Interviewer: The target is a bacterial EthD family reductase: SGAEPTIVLNVLYNEPSDPDAFERYYAETHLPLVDKIAGISRAVLTKGLPGPDGSKPPFYRTAQIFFADAAQMAASMGSPEGAAA

The starting nanobody, numbered sequentially along its chain, is: QVQLVESGGGSVQAGGSLRLSCAASGSTSRIRTYAWFRQAPGKGREGVAVIADGRSYADAVKGRFTISQDNAKNTLYLQMNSLKPEDTAMYYCAAARWILINDIPYRARFYTYWGQGTQVTVSS

The two are predicted to dock like this:
Amino acid sequence: SGAEPTIVLNVLYNEPSDPDAFERYYAETHLPLVDKIAGISRAVLTKGLPGPDGSKPPFYRTAQIFFADAAQMAASMGSPEGAAA
Amino acid sequence: QVQLVESGGGSVQAGGSLRLSCAASGSTSRIRTYAWFRQAPGKGREGVAVIADGRSYADAVKGRFTISQDNAKNTLYLQMNSLKPEDTAMYYCAAARWILINDIPYRARFYTYWGQGTQVTVSS
């Protein structure tokens, strides 16, 4: 309980021009780069779903990246690994 | 490094049951999601069950299969009941540090670590 993350970086993706190409890049390139970043305590990756009326979601995908605190987030995202992602 | 080793596969008559096990070792503290996949001959690898914050199942196995975990033993289980010939496949344990929401929960490319598989054969 005392180890619960306290800082969340929200990443928001608008609908890409080529969803199939985006999905290949996301899974095969982006996430492996993110996996190299030290200091991430958990990552929740969400795909937007159409609303009940079939309308497009406000974001194509989102990600919530959790860190222990703001200093850890700054160190992680400022690292070479963070810059590469 | 995470190593995953499956066991418990075998041959069984339709209607029977099997329990698969997956022993996880190495740097498992960062794993957030475990899953079972299966691959029948000539077909792609498909997700069967996922355990993360909760459990989810492919439609074909709902009500028949149960995924569970024993953290004290670093072991993942798949209880398979009411088996059908179409359940025949090589079954794989997989692990990832990502939690996937509203995604097709069984996309193999999101999983980093894989076992070598255990064969399940269901005869009619």
């Amino acid at each position: 309980s005392g180890a619960e993350p306290t800082i969340v970086l929200n990443v928001l993706y608008n609908e890409p021009s080529d969803p199939d190409a985006f999905e290949r890049y996301y899974a095969e390139t982006h996430l492996p780069l993110v996996d190299k970043i030290a200091g991430i305590s958990r990552a929740v990756l969400t795909k937007g779903l159409p609303g009940p009326d079939g309308s497009k979601p406000p974001f194509y995908r989102t990600a919530q990246i959790f860190f222990a605190d703001a200093a850890q987030m700054a160190a992680s995202m400022g690292s070479p690994e963070g810059a590469a992602a | 490094q995470v190593q995953l080793v499956e066991s418990g596969g075998g041959s069984v008559q339709a209607g029977g049951s099997l329990r698969l096990s997956c022993a996880a070792s190495g740097s498992t503290s960062r794993i957030r999601t475990y899953a079972w996949f299966r691959q029948a001959p000539g077909k792609g690898r498909e997700g069967v069950a996922v355990i993360a914050d909760g459990r989810s199942y492919a439609d074909a196995v709902k009500g028949r299969f149960t995924i569970s975990q024993d953290n004290a033993k670093n072991t993942l289980y798949l209880q398979m009941n009411s088996l059908k010939p179409e359940d025949t496949a090589m079954y794989y344990c997989a692990a990832a540090r990502w939690i996937l929401i509203n995604d097709i929960p069984y996309r193999a490319r999101f999983y980093t670590y894989w076992g070598q598989g255990t064969q399940v054969t269901v005869s009619s």

Designer: Every structure and binding effect here is a computer prediction, not a measurement.

Interviewer: What does S56A/P105R/R107S do to the nanobody?

Designer: It is a large predicted loss, with no reliable binding pose. Binder S56 in CDR2 and P105 in CDR3 have no stable contacts, while CDR3's R107 forms a salt bridge with target E23, near target R61. Serine cannot keep that bridge, and replacing proline may loosen the loop, but the effects are inseparable.

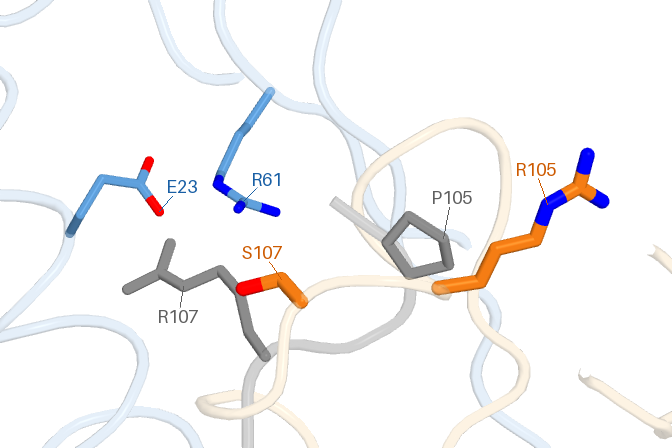
R107S and P105R near target E23 and R61, with old side chains gray, new ones orange and target residues blue. In every panel, a dashed line is a polar contact in that particular model; a bond that most other predictions lack is treated as absent in the text.

Interviewer: What about R32G, in CDR1?

Designer: It is expected to enhance affinity and becomes the current lead. The arginine hydrogen-bonds to the backbone of target S41, whereas glycine makes no lasting contact. Other interactions also disappear, including binder R107's bridge to target E23, so the contacts don't explain the gain.

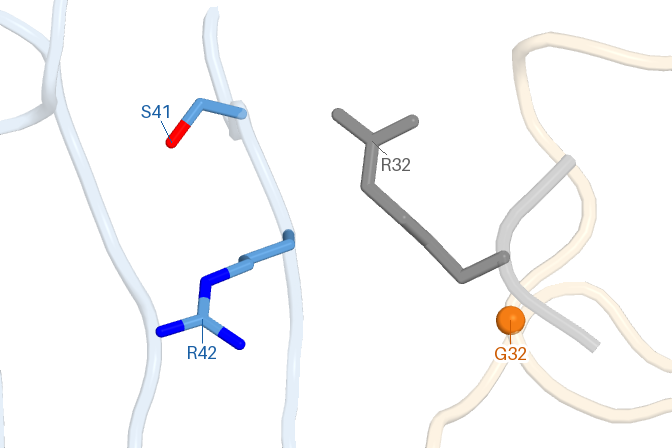
R32G beside target S41 and R42.

Interviewer: And F110Y, in CDR3?

Designer: A predicted loss. Both rings rest against Y26, A27 and L31 on a target helix, and tyrosine adds hydrogen bonds to target E23 and R61. However, binder I101 loses its backbone bond to target K47. The hydroxyl may be accommodated at the expense of the loop's fit.

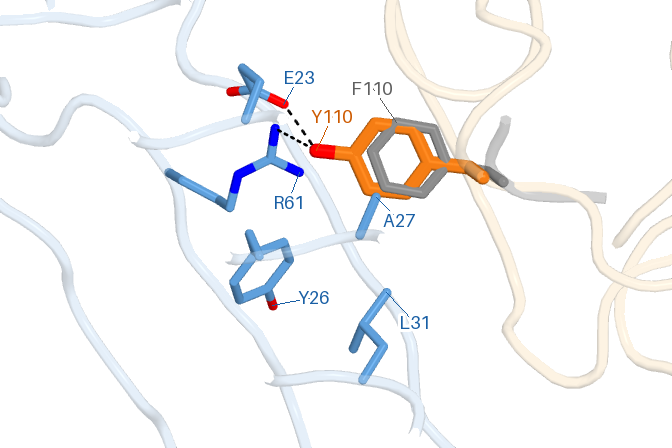
F110Y among target E23, Y26, A27, L31 and R61.

Interviewer: How does I99L/I101L/D103S fare?

Designer: It is predicted to be severely damaging, leaving no credible pose. In the current lead, binder I99 and I101 pair backbone to backbone with a target strand at A43, L45 and K47, while D103 grazes target K47 and R61. Beta-branched isoleucine suits strands better than leucine, but losing the acid could also be responsible.

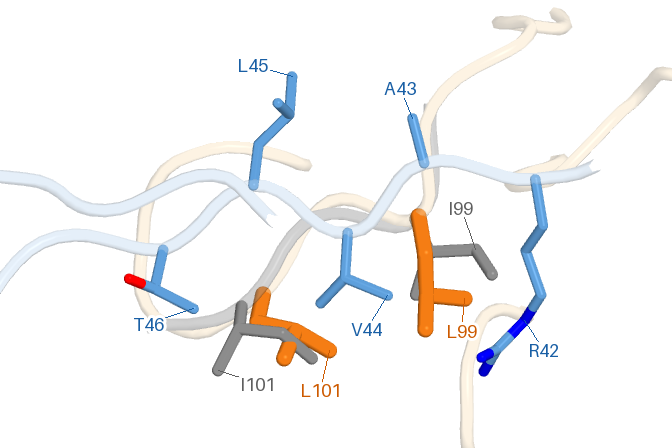
I99L and I101L along target R42 to T46.

Interviewer: What happens with R97K/I101V?

Designer: The pair is expected to reduce affinity sharply, and no dependable pose emerges. Binder R97 bridges to target D35 and hydrogen-bonds to the backbone of I40, a double role that lysine may struggle to fill. Valine also offers less surface than I101 for packing against target T46. Either could matter.

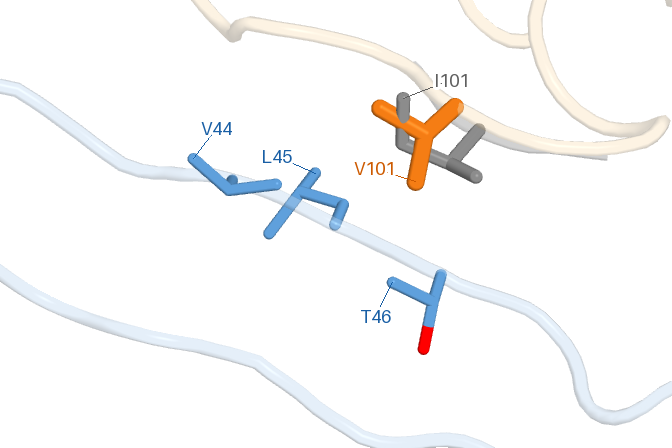
I101V beside target V44, L45 and T46.

Interviewer: Next is T28I/W98P/P105K.

Designer: That is a heavy predicted loss, without a trustworthy pose. Binder T28 in CDR1 and P105 have no stable contacts, but W98 lies between the target's helix and strand, against L31, V34, D35, A43 and L45. Replacing its broad ring with proline is the likeliest cause, though this round doesn't isolate it.

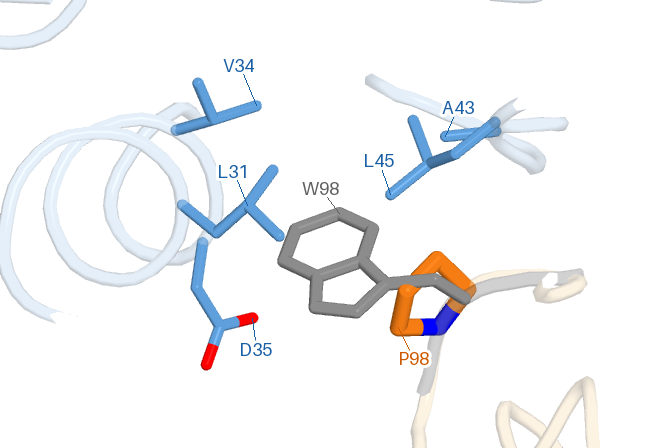
W98P laid onto the earlier design's pose, near target L31, V34, D35, A43 and L45.

Interviewer: What does D103G do alone?

Designer: It is predicted to be very damaging, and the binder has no convincing placement. The aspartate only brushes target K47 and R61, so direct contact explains little. Its charge may complement those basic residues, or glycine may make CDR3 too flexible.

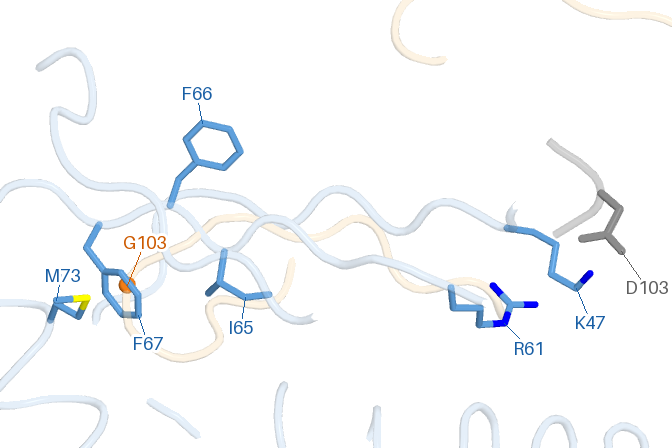
D103G laid onto the earlier design's pose, near target K47 and R61.

Interviewer: And I101E/I104L/P105R?

Designer: Affinity is expected to fall steeply. Binder E101 keeps the backbone bond to target L45 but loses the one to K47. L104 gains packing against target L45, T46, K47 and R61, while R105, like the proline, finds no partner. Binder R97 also releases target I40. The new packing apparently cannot offset the weakened backbone bonding.

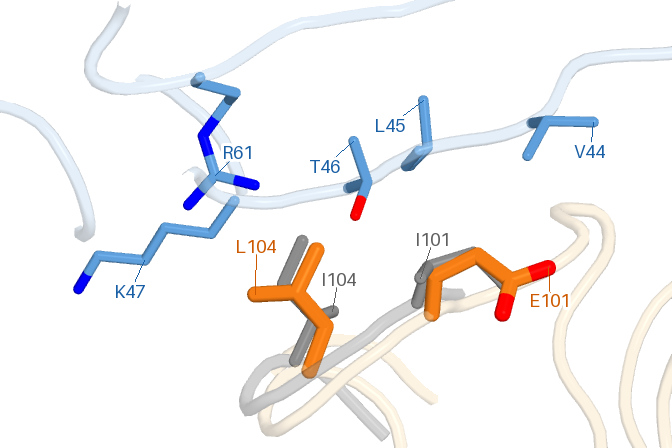
I101E and I104L near target V44 to K47 and R61.

Interviewer: How about D103N?

Designer: A large predicted loss, with no reliable pose. Asparagine is close to aspartate in shape but neutral. Together with the glycine result, this suggests that negative charge near target K47 and R61 matters, even when contact is light.

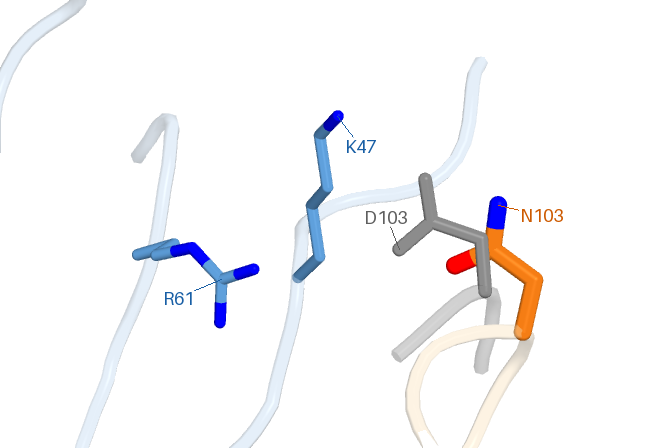
D103N near target K47 and R61.

Interviewer: What comes of I99Q/L100Y?

Designer: It is expected to reduce affinity. Binder Q99 preserves the strand pairing and the contact with target V44, and Y100 sits against target L45 as leucine does. Elsewhere, binder F110 slips away from target Y26 and L31, which may account for the loss.

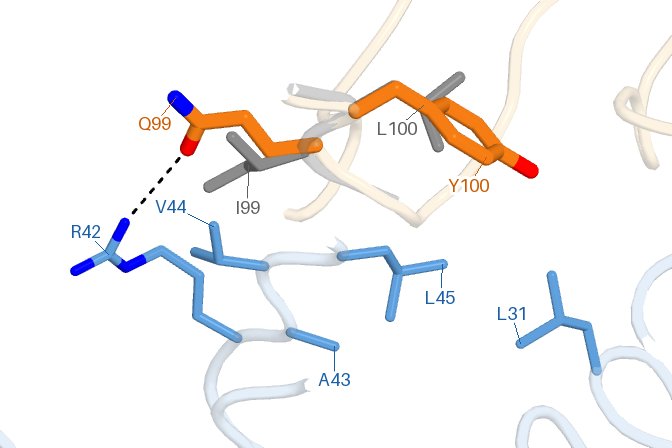
I99Q and L100Y near target L31 and R42 to L45.

Interviewer: And I99E/L100F/R109A?

Designer: A predicted gain, and all three substitutions enter the current lead. Binder E99 keeps the strand pairing and adds a salt bridge to target R42. F100 takes over the packing against target L45. A109 gives up arginine's bridge to target E28 but lies against A27 and E28. The new charge pair is a plausible contributor, though no single substitution can be credited.

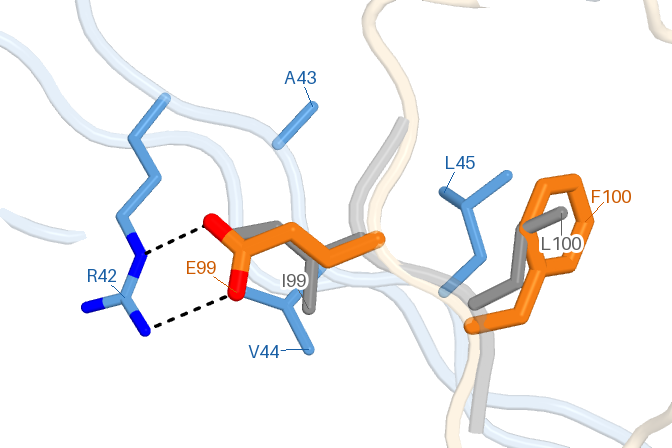
I99E and L100F along target R42 to L45.

Interviewer: What about T112N, late in CDR3?

Designer: It is predicted to be neutral, so the current lead stays. Threonine only skims target D35, while asparagine hydrogen-bonds to it. A bond at the rim may merely replace one to water.

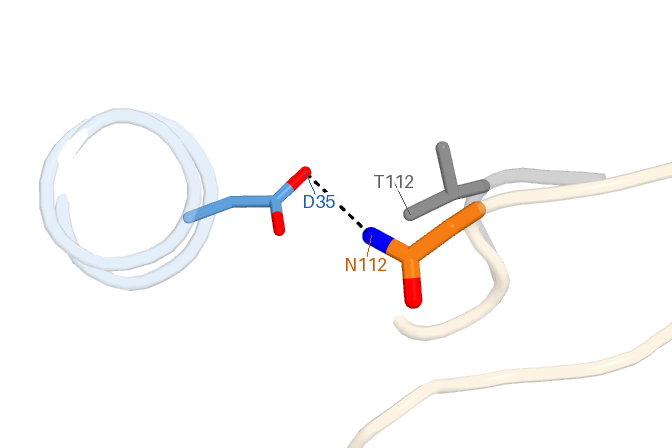
T112N beside target D35.

Interviewer: Does A109I change anything?

Designer: It is predicted to be tolerated, with no clear benefit, and isn't kept. Both side chains touch target A27 and E28, while binder R107 moves from target E23 to a bridge with E28. Extra bulk seems to add little on this helix surface.

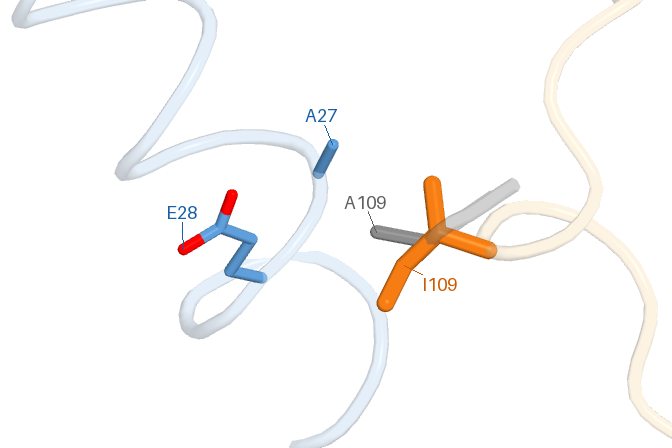
A109I against target A27 and E28.

Interviewer: What is the result of R30K/G32R, in CDR1?

Designer: It is predicted to be advantageous and becomes the current lead. Binder K30 loses arginine's faint contact with target I40, and the restored R32 only grazes target S41. These contacts don't explain the gain. Since removing R32 also helps earlier, its effect may depend on the surrounding sequence.

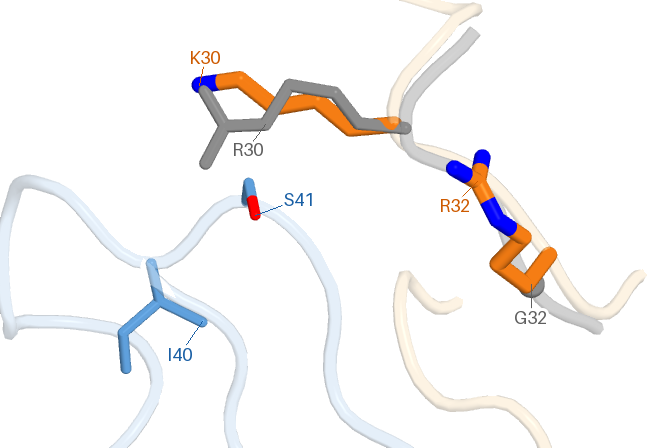
R30K and G32R near target I40 and S41.

Interviewer: And W98L?

Designer: A large predicted loss. Leucine still reaches target L31 and L45 but loses tryptophan's contacts with V34, D35 and A43. Being hydrophobic seems insufficient here, because the side chain has to span the gap between helix and strand.

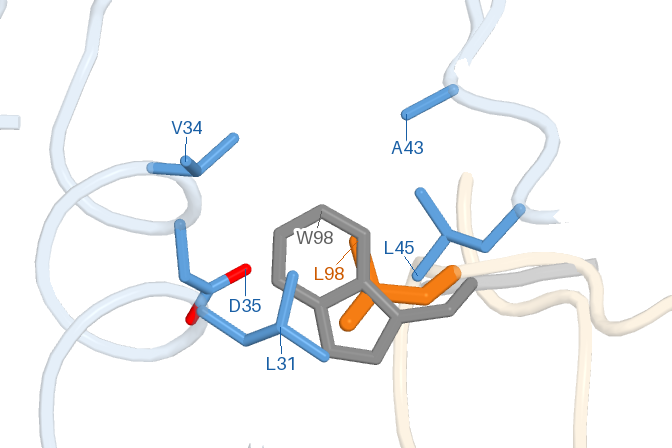
W98L among target L31, V34, D35, A43 and L45.

Interviewer: How does E99R/F110L do?

Designer: It is expected to reduce affinity. Binder R99 retains the backbone pairing but replaces the salt bridge to target R42 with a like charge. L110 touches target A27 but no longer reaches L31. Repulsion and poorer packing could both contribute.

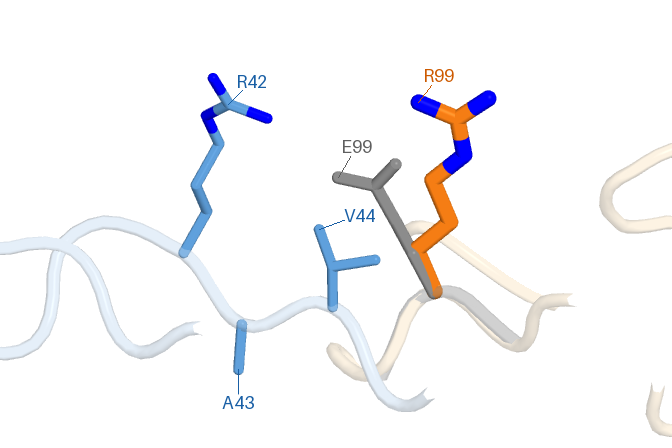
E99R near target R42, A43 and V44.

Interviewer: What about R97K/N102I?

Designer: That is predicted to be strongly damaging. Binder K97 still bridges to target D35 but loses I40. I102 keeps the packing against target L49 but lacks asparagine's hydrogen bond to the K47 backbone, and binder I101 loses its bond there too. Both ends of the paired segment seem to loosen.

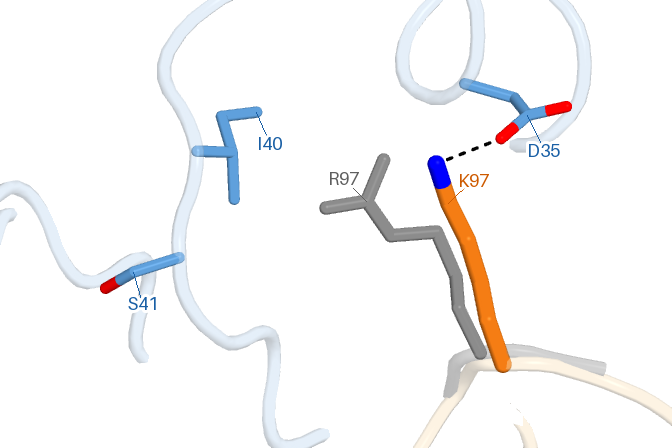
R97K near target D35, I40 and S41.

Interviewer: And W98Y?

Designer: A predicted loss, though milder than with leucine. Tyrosine keeps most of the packing and hydrogen-bonds to target D35 and the L31 backbone. Yet it misses target V34, and binder R97 loses its bridge to D35. The hydroxyl may compete for that acid, while the smaller ring fills less space.

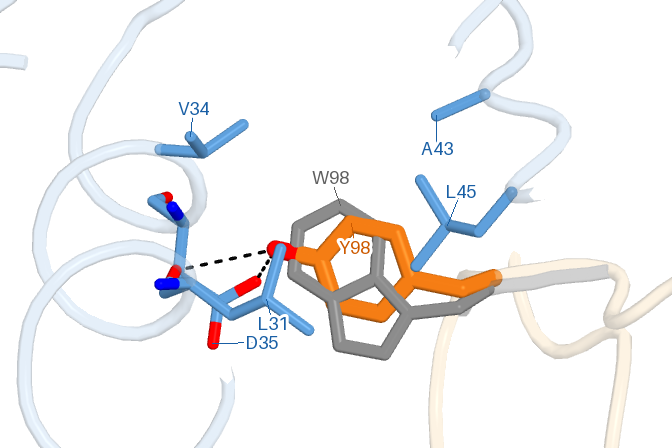
W98Y among target L31, V34, D35, A43 and L45.

Interviewer: What happens with N102W/D103E?

Designer: Predicted affinity is essentially unchanged, so the current lead stands. Binder W102 trades the hydrogen bond to target K47 for packing against T46, and still touches L49. E103, although near target E23, keeps the salt bridge that D103 now makes with target R61. This fits the idea that the charge is what counts.

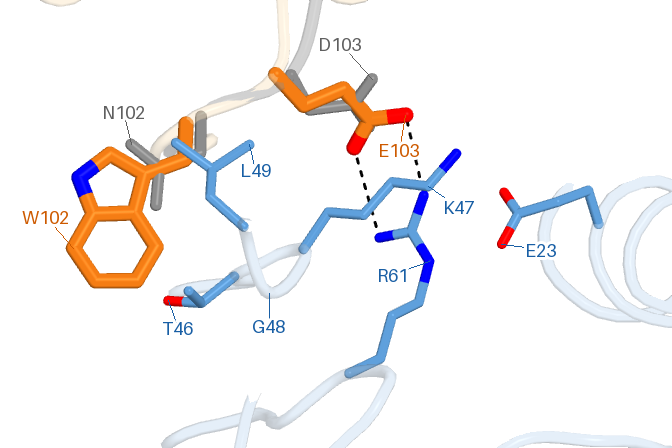
N102W and D103E near target E23, T46, K47, L49 and R61.

Interviewer: Which design is best overall?

Designer: The one carrying R30K/I99E/L100F/R109A, with R32 restored. It is a large predicted gain over the start, with a confidently modelled interface: QVQLVESGGGSVQAGGSLRLSCAASGSTSKIRTYAWFRQAPGKGREGVAVIADGRSYADAVKGRFTISQDNAKNTLYLQMNSLKPEDTAMYYCAAARWEFINDIPYRAAFYTYWGQGTQVTVSS

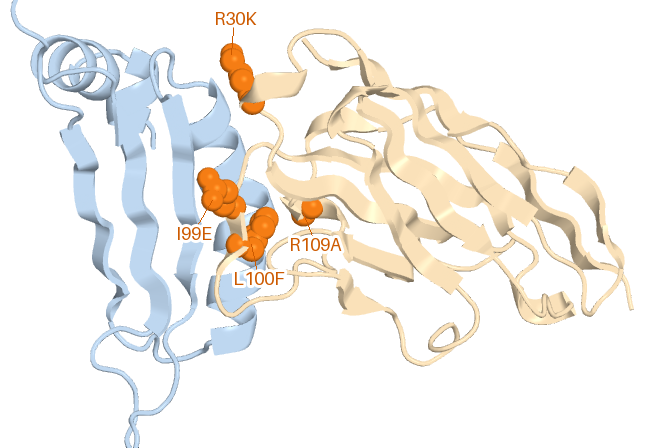
The final complex, with the target pale blue, the binder pale orange and side chains that differ from the start as orange spheres.

Interviewer: What does this target want from a binder?

Designer: The predictions favor a CDR3 that pairs with the target strand at A43, L45 and K47 through the backbone of binder residues 99 and 101. Tryptophan at binder 98 fills the space between helix and strand, and phenylalanine at 110 covers target A27 and L31. The best design also has isoleucine at 101 and phenylalanine at 100, against target T46 and L45 respectively.

Around that core, they favor complementary charges: binder R97 facing target D35 and I40, an acid at 103 near target K47 and R61, and probably glutamate at 99 facing target R42. Binder positions 109 and 112 allow some variation, as does 102 alongside D103E.

They disfavor shrinking W98, neutralizing position 103, and adding a hydroxyl at 110. Lysine at 97, arginine at 99 and replacements of I101 also look risky, although they appear only in combinations. Extra hydrogen bonds bring no predicted benefit when they disturb the strand pairing or an existing salt bridge.